Side-chain replacements in a nanobody against a helical streptococcal protein

A helical surface that mixes exposed aromatic and aliphatic side chains with charged ones poses an awkward chemical problem. A binder has to cover the greasy patches closely enough to displace water, while leaving the neighbouring charges solvated or paired. The target here, a Streptococcus protein annotated as peptidyl-prolyl cis-trans isomerase FKBP-type N-terminal domain-containing protein, presented such a surface to a nanobody. All structures and binding outcomes described here were computed, not measured.

Target sequence: MEEQRTIEAIQADEGQAYAQLDRLQEDSRLLAGRLVSFQSEYEDGVSTIKILEQESNEPDLASFYQGLAAEMERTNHAFEEEVGELQAQYKKEMMETEARIDRLHREKQNYYSQSRVTEEKVKEKPNG

Starting nanobody: ELQLVESGGGLVQAGGSLTVSCAASGFTVSSNSMGWSRQAPGKERELVAAINPGGKTAYADTVKGRFTISRDNAKNTLYLQMNSLKPEDTAMYYCAALIIRASLDVLTFRWYWGQGTQVTVSG

Predicted structure:
Amino acid sequence: MEEQRTIEAIQADEGQAYAQLDRLQEDSRLLAGRLVSFQSEYEDGVSTIKILEQESNEPDLASFYQGLAAEMERTNHAFEEEVGELQAQYKKEMMETEARIDRLHREKQNYYSQSRVTEEKVKEKPNG
Amino acid sequence: ELQLVESGGGLVQAGGSLTVSCAASGFTVSSNSMGWSRQAPGKERELVAAINPGGKTAYADTVKGRFTISRDNAKNTLYLQMNSLKPEDTAMYYCAALIIRASLDVLTFRWYWGQGTQVTVSG
């Protein structure tokens, strides 16, 4: 007699996989929202510095503002790089989870197919 | 919670000296670019002194040689030492900080300003 996972076990794993995919999708959406918020703050900060630099007629203060802008640009670039790496990781994990769901769907289909075959054999030999 | 609190303003005679202070909380003064601005009645606010995390300073020509910006990292406090004060230095003096924090947990790209401390120089 072949050993087979119960349908309840397959369904439990399926539920866990869908829950994992939902969590990954939500985390990805939150990350995208944080990037938008950061870009808005970056644009506001750079605009303020540009105004202060333009209003300054003094080389010392203009140089100081240019240094601030450079620091902000480095920070923005580093953050975009970090977000890009994390977005790639989420995409990889979502693809892996989707593949797992596909395998669980195939296992469930096999269970129902074998359950149908077993049911048909029982109907052919009822009491037998 | 980020806060900047100025103190040390007052009345001083022309030619005198005064130090104003800015106590910071919620961030580290040594890790951020900071400065002092002033605003006289009827005039626009102007940046007079600034310091970056590396300790490089910058000054407006009108105060260069007379004012010194510094910080005390142990007290988390920014200072402006003002010498050879003139009546035209009379103004409200404001502490400013640019706070840059960019991580997946914390995103801040913001200017913070204190409420100011009044410096009045009588001739």
């Amino acid at each position: 007699m072949e050993e087979q996972r119960t349908i309840e076990a397959i369904q439990a794993d399926e539920g866990q996989a869908y829950a994992q995919l939902d969590r990954l999708q939500e985390d990805s959406r939150l990350l995208a929202g944080r990037l938008v918020s950061f870009q808005s703050e970056y644009e506001d900060g750079v605009s303020t510095i540009k105004i202060l630099e333009q209003e300054s007629n003094e080389p010392d203060l203009a140089s100081f503002y240019q240094g601030l802008a450079a620091e902000m640009e480095r920070t923005n670039h580093a953050f975009e790089e970090e977000v890009g790496e994390l977005q790639a990781q989420y995409k990889k994990e979502m693809m892996e989870t989707e593949a797992r769901i596909d395998r669980l769907h195939r296992e469930k289909q096999n269970y129902y197919s074998q359950s149908r075959v077993t049911e048909e054999k029982v109907k052919e030999k009822p009491n037998g | 919670e980020l806060q900047l609190v100025e103190s040390g303003g007052g009345l001083v005679q022309a030619g005198g000296s005064l130090t104003v202070s800015c106590a910071a909380s919620g961030f580290t003064v040594s890790s951020n670019s900071m400065g002092w601005s002033r605003q006289a009645p009827g005039k626009e606010r102007e940046l007079v002194a600034a310091i970056n995390p590396g300790g490089k300073t910058a000054y407006a020509d009108t105060v260069k040689g007379r004012f010194t910006i510094s910080r005390d990292n142990a007290k988390n406090t920014l200072y402006l030492q003002m010498n050879s004060l003139k009546p035209e230095d009379t103004a409200m003096y404001y502490c400013a900080a640019l706070i840059i924090r960019a991580s997946l947990d914390v995103l801040t790209f913001r200017w913070y300003w204190g409420q100011g401390t009044q410096v009045t120089v009588s001739g």

Numbering is sequential along each chain and follows no antibody scheme. In the starting model, CDR3 lay across the target's Phe38, Leu68, Met72 and Phe79, while CDR1, CDR2 and the framework met the target between Glu58 and Tyr65. Each variant was made from the running best and ranked against it.

The first variant, p.Lys56Arg, altered a CDR2 lysine with no steady target contact. Predicted affinity stayed about level. The arginine hydrogen-bonded to target Ser63, but such a bond may gain little over one to water, and the starting design remained the running best.

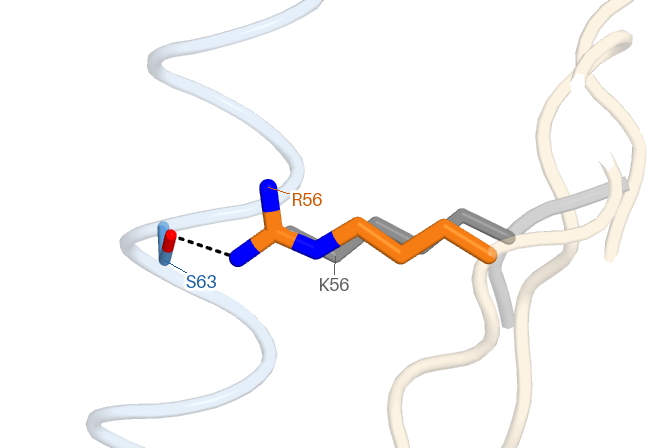
The p.Lys56Arg site, with the old side chain in gray, the new one in orange and target Ser63 in blue. The close-ups each come from a single predicted structure, whose polar contacts are dashed; the discussion ignores those that don't recur across predictions.

In CDR3, p.Leu107Gly removed a side chain that rested against target Arg34, Phe38 and Phe79. Predicted affinity rose, and the replacement was carried forward. Glycine only grazed target Phe38 and Glu41, while binder Thr108 gained a backbone hydrogen bond to that glutamate. The leucine may have been an awkward fit that kept the loop from settling.

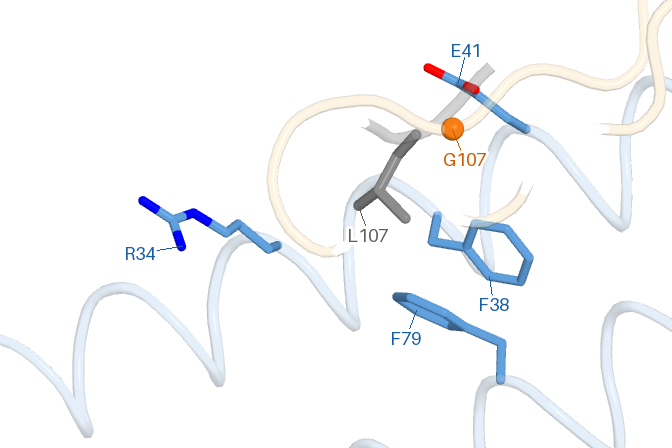
The p.Leu107Gly site with target Arg34, Phe38, Glu41 and Phe79.

With p.Phe109Tyr, a hydroxyl was added to a ring seated among target Phe38, Glu41, Tyr42, Met72 and Thr75. This was predicted to be tolerated, without gain, and phenylalanine stayed. Tyrosine kept most of the packing and hydrogen-bonded to the backbone of target Asn76, while the bond from binder Thr108 disappeared. The shared ring was probably what mattered.

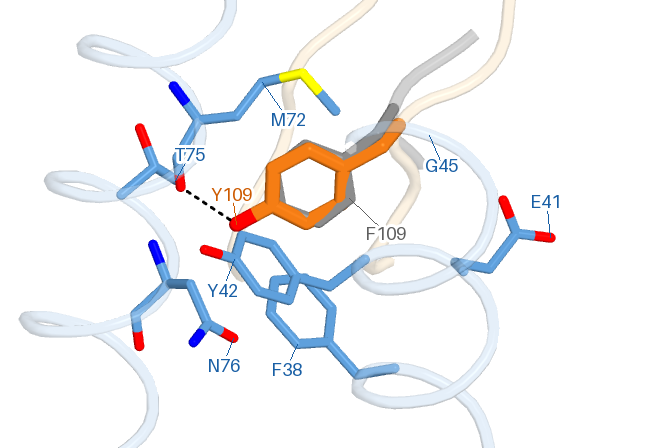
The p.Phe109Tyr site with target Phe38, Glu41, Tyr42, Met72, Thr75 and Asn76.

The replacement p.Leu98Phe changed a CDR3 leucine that touched target Leu68. It was predicted to be advantageous and joined the running best. The ring spanned target Ile49, Leu68 and Met72, and I suspect its broad face covered this hydrophobic patch between helices more fully. That apparently outweighed losses elsewhere, including the hydrogen bond from binder Thr108.

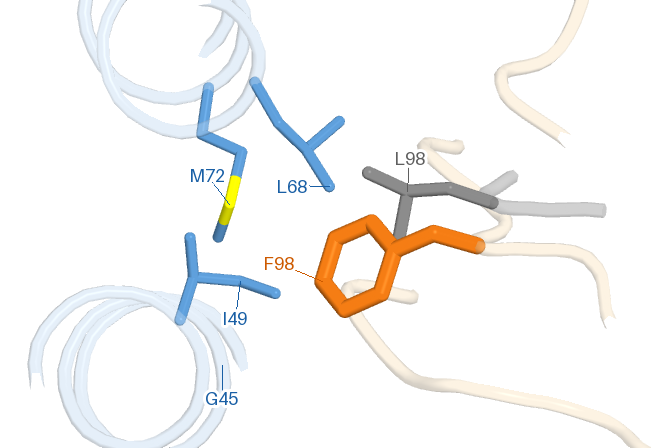
The p.Leu98Phe site with target Gly45, Ile49, Leu68 and Met72.

Nearby, p.Ile100Leu moved the branch point of a side chain lying against target Glu71, Met72 and Thr75. Predicted affinity fell, so isoleucine was retained. Leucine no longer reached target Thr75, and contacts gained elsewhere in the loop did not compensate. Since the two residues are isomers, shape is a likelier explanation than hydrophobicity.

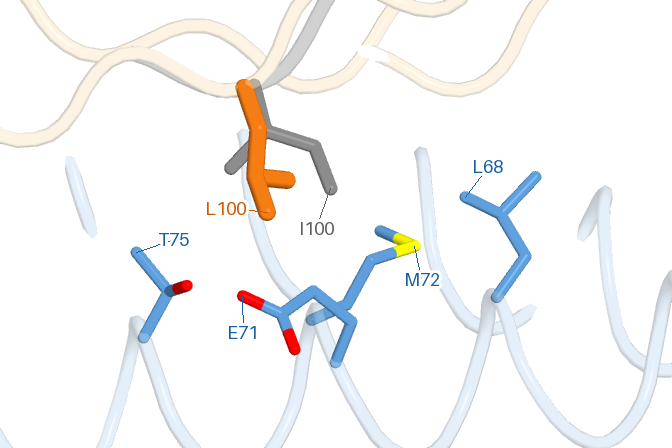
The p.Ile100Leu site with target Leu68, Glu71, Met72 and Thr75.

The variant p.Thr108Asp put a charge where threonine had no lasting contact with the target. Predicted affinity hardly moved, and the running best stood. Aspartate found no partner either, presumably staying in solvent.

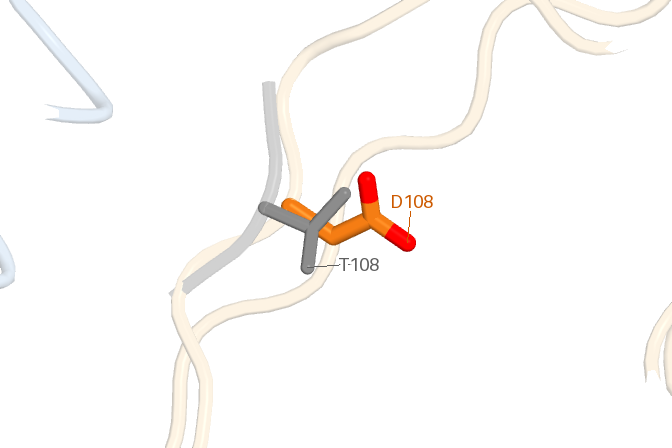
The p.Thr108Asp site, with no target residue near enough to be drawn.

In CDR2, p.Ala50Gly deleted a methyl group that sat against target Phe64. The change was predicted to be tolerated but was not kept. Glycine scarcely met the ring, which binder Ala58 now contacted, perhaps making up the difference.

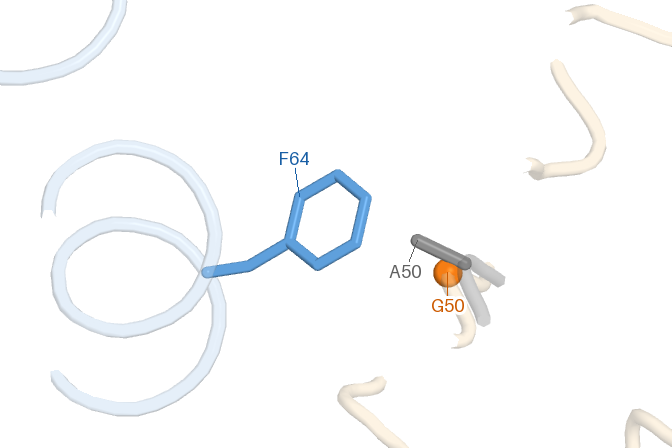
The p.Ala50Gly site with target Phe64.

Next came p.Ser33Gly + p.Ser103Lys + p.Asp105Gly + p.Phe109Val. Binder Ser33 had leaned on target Phe64, binder Ser103 and Asp105 had brushed target Phe79 and Arg34 respectively, and the phenylalanine had contacted target Phe38, Glu41, Tyr42 and Met72. Predicted affinity fell sharply, and the set was discarded. The glycines and lysine made only glancing contacts, while valine lost target Tyr42 despite gaining a backbone hydrogen bond to target Glu41. Loss of the ring was a plausible cause, though this variant could not isolate it.

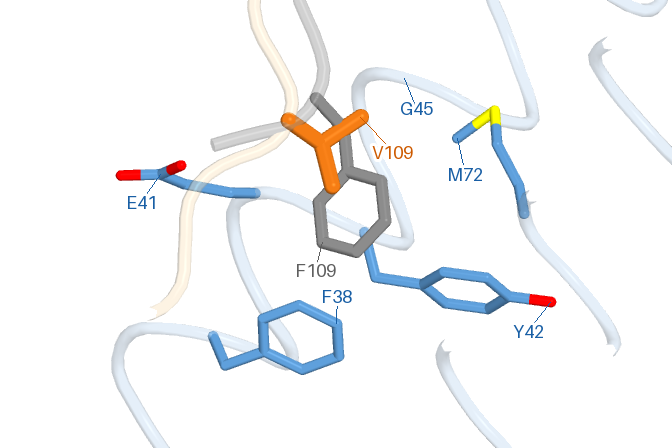
The p.Phe109Val site in this combination, with target Phe38, Glu41, Tyr42, Gly45 and Met72.

The combination p.Ala58Val + p.Tyr59Trp + p.Arg101Lys + p.Phe109Val replaced the same ring. It also altered an alanine touching target Asp60, a tyrosine whose backbone hydrogen-bonded to that aspartate, and an arginine skimming target Phe38. It was predicted to be severely damaging and was dropped. The nanobody could not be placed reliably on the target, so there were no new contacts to interpret.

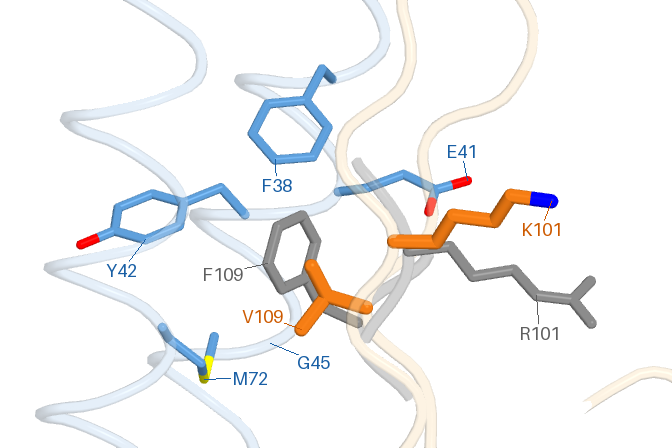
The p.Phe109Val and p.Arg101Lys sites with target Phe38, Glu41, Tyr42, Gly45 and Met72.

In p.Ala50Trp + p.Thr57Arg + p.Ala102Val + p.Leu104Glu, the original CDR2 residues had met target Phe64 and, faintly, Asp60. Both CDR3 residues had touched target Phe79, with the alanine also reaching target Phe38. Predicted affinity fell steeply, and none was kept. No trustworthy bound arrangement emerged. Crowding by tryptophan or a carboxylate beside a hydrophobic patch could have contributed, but both are conjecture.

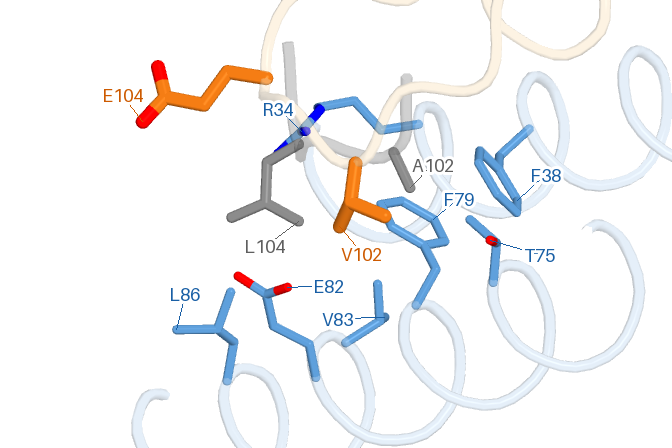
The p.Leu104Glu and p.Ala102Val sites with target Arg34, Phe38, Phe79, Glu82 and their neighbours.

The variant p.Ser31Asp + p.Phe98Tyr + p.Gly107Pro + p.Thr108Asp changed the ring lying over target Ile49, Leu68 and Met72, and the glycine grazing target Phe38 and Glu41. The serine and threonine had no steady partners. Predicted affinity rose, and all four replacements entered the running best. Tyrosine kept the ring's contacts, proline settled against target Phe38 and Glu41, and neither aspartate engaged the target. Binder Leu104 also gained target Leu31 and Arg34, and binder Trp111 gained target Phe64. A compact proline may have braced the loop in a useful shape, but the credit belongs to the set.

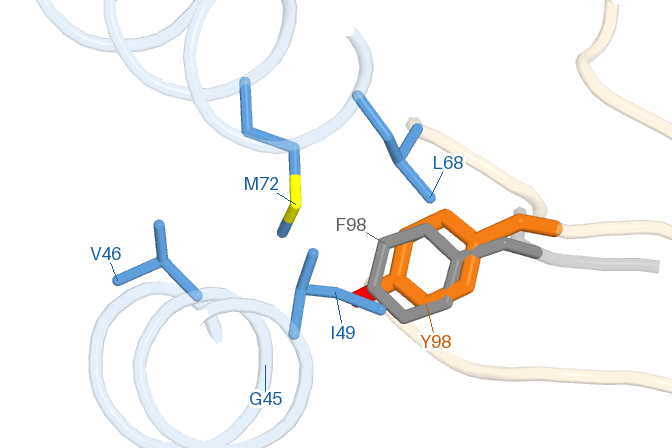
The p.Phe98Tyr site with target Gly45, Val46, Ile49, Leu68 and Met72.

On its own, p.Ser33Gly removed the CDR1 side chain resting on target Phe64. Predicted affinity was essentially unchanged, and serine stayed. Glycine lay loosely near target Phe64 and Leu68, while binder Asn52 picked up contact with the phenylalanine, suggesting that neighbours could compensate.

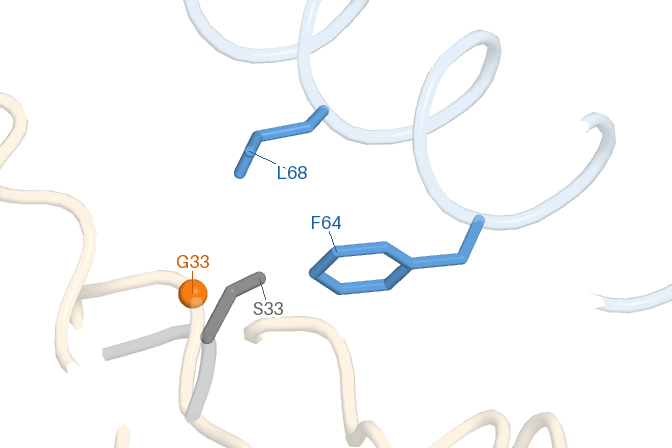
The p.Ser33Gly site with target Phe64 and Leu68.

With p.Tyr98Met, a flexible chain replaced the ring covering target Ile49, Leu68 and Met72. This was predicted to be damaging, and tyrosine was retained. Methionine touched the same residues, so the contacts alone did not explain the result. Together with the earlier comparison against leucine, it suggested a preference for a flat, rigid aromatic surface here.

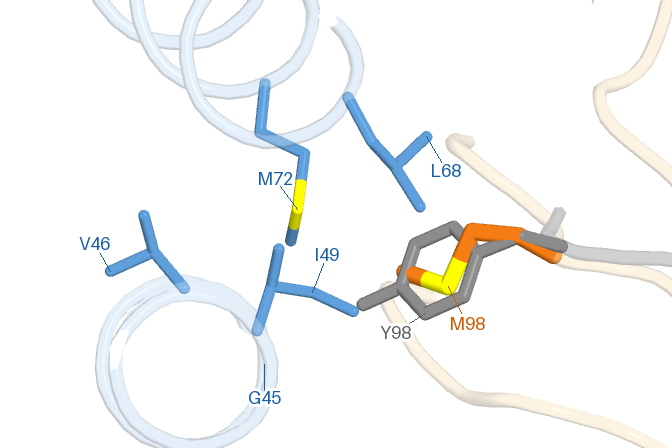
The p.Tyr98Met site with target Gly45, Val46, Ile49, Leu68 and Met72.

The CDR3 variant p.Arg101Gly + p.Asp105Leu + p.Val106Asp + p.Asp108Ser replaced an arginine that skimmed target Phe38, an aspartate salt-bridged to target Arg34, and two residues without steady contacts. A large fall in predicted affinity ruled it out. The salt bridge vanished, and the new residues touched the target lightly at most. Binder Tyr98 lost target Ile49 and Met72, and binder Ala102 lost target Phe38, while other contacts formed. The whole loop had probably shifted, though no single replacement could be blamed.

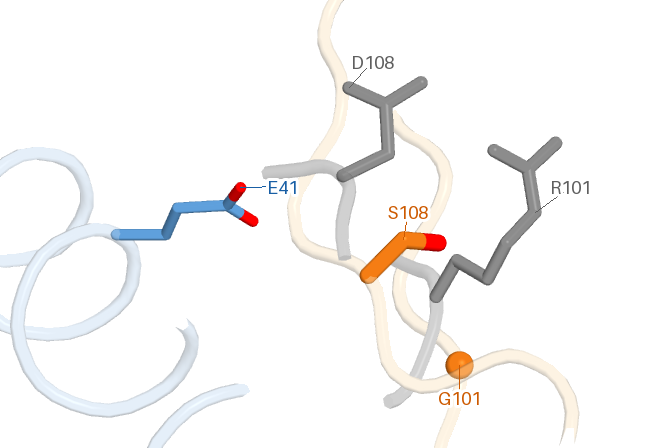
The p.Arg101Gly and p.Asp108Ser sites with target Glu41.

The replacement p.Ile100Phe put a ring where isoleucine met target Glu71, Met72 and Thr75. Predicted affinity fell, leaving the running best as it was. Phenylalanine traded target Thr75 for Leu68, and binder Tyr98 lost its hold on target Ile49 and Met72. The ring may have crowded its neighbour, and like leucine it lacked isoleucine's branch close to the backbone.

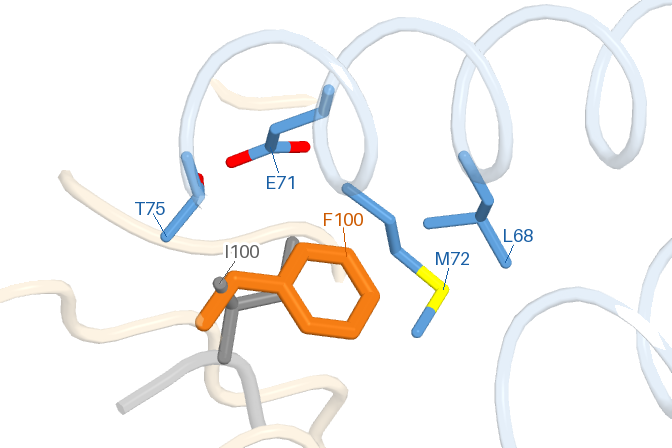
The p.Ile100Phe site with target Leu68, Glu71, Met72 and Thr75.

In p.Asp105Tyr, the binder gave up the carboxylate paired with target Arg34. The exchange was predicted to be tolerated, although aspartate was kept. Tyrosine lay against the arginine instead, so either this packing substituted for the salt bridge or the bridge was worth little.

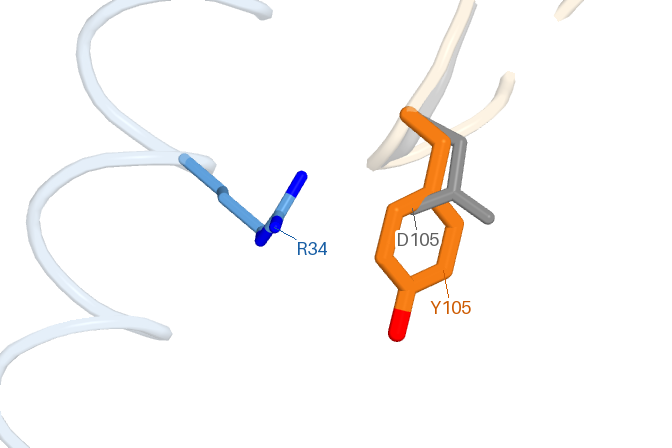
The p.Asp105Tyr site with target Arg34.

Made alone, p.Phe109Val shrank the side chain held among target Phe38, Glu41, Tyr42 and Met72. Predicted affinity fell a long way, and phenylalanine remained. Valine no longer reached target Met72, binder Trp111 lost target Leu68, and binder Asp108 came close to the like charge of target Glu41. Valine was probably too short to bridge the helices as phenylalanine and tyrosine did. This replacement could have accounted for much of the loss in both earlier combinations containing it.

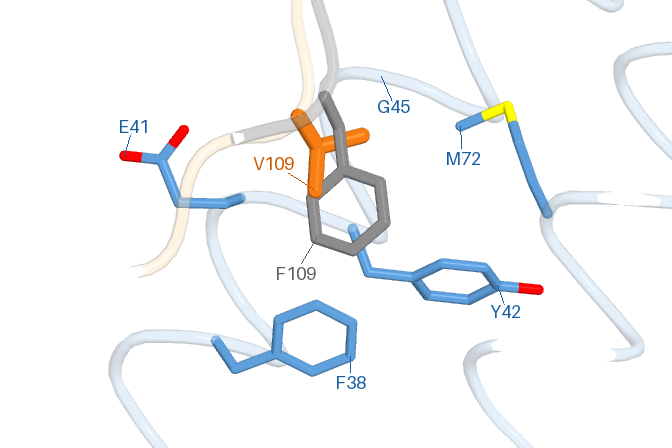
The single p.Phe109Val replacement with target Phe38, Glu41, Tyr42, Gly45 and Met72.

The variant p.Ala102Leu enlarged a side chain touching target Phe38 and Phe79. Predicted affinity held about steady, and alanine stayed. Leucine added target Thr75, but binder Ile100 lost both that threonine and target Glu71, so the extra bulk seems to have merely redistributed the packing.

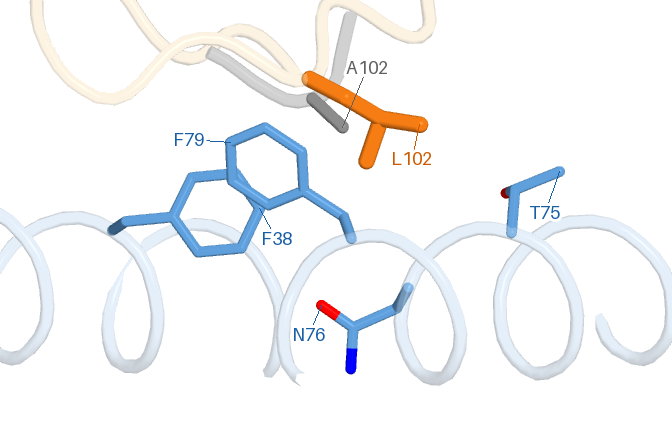
The p.Ala102Leu site with target Phe38, Thr75, Asn76 and Phe79.

The best design overall differed from the start by p.Ser31Asp + p.Leu98Tyr + p.Leu107Pro + p.Thr108Asp. Its predicted affinity was far higher, and its interface was modelled with confidence.

Final nanobody: ELQLVESGGGLVQAGGSLTVSCAASGFTVSDNSMGWSRQAPGKERELVAAINPGGKTAYADTVKGRFTISRDNAKNTLYLQMNSLKPEDTAMYYCAAYIIRASLDVPDFRWYWGQGTQVTVSG

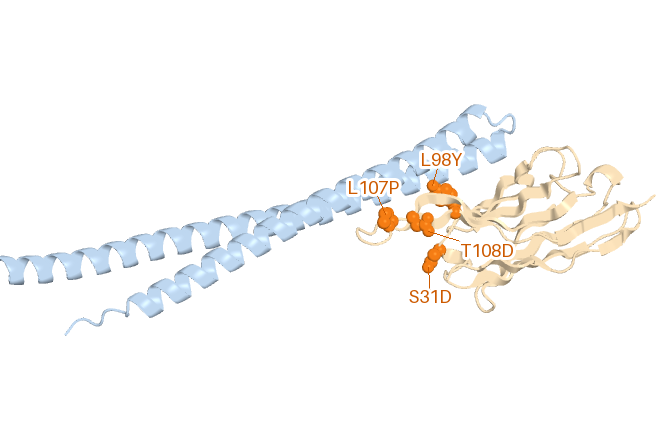
The whole final complex, with the target in pale blue, the binder in pale orange and the side chains that differ from the start as orange spheres.

Above all, the predictions favored a CDR3 that laid aromatic rings across the target's helices. Binder position 109 suited phenylalanine or tyrosine, reaching from target Phe38 and Tyr42 to Met72, and position 98 suited a ring over target Ile49, Leu68 and Met72. Isoleucine was preferred at binder position 100. At position 107, glycine outranked leucine, and proline belonged to the best combination. Binder Ala102, Leu104 and Trp111 extended the hydrophobic cover, while binder Leu47 lay on target Leu61, Phe64 and Tyr65, and binder Tyr59 and Lys64 made polar contacts with target Asp60. Of these supporting residues, only Ala102 was varied alone.

The predictions gave little reward for an extra hydrogen bond and were indifferent to single replacements at binder positions 33, 50, 56, 102, 105 and 108. They argued against valine at 109, leucine or methionine at 98, leucine or phenylalanine at 100, and combined loop changes that pulled the ring at 98 off its hydrophobic patch.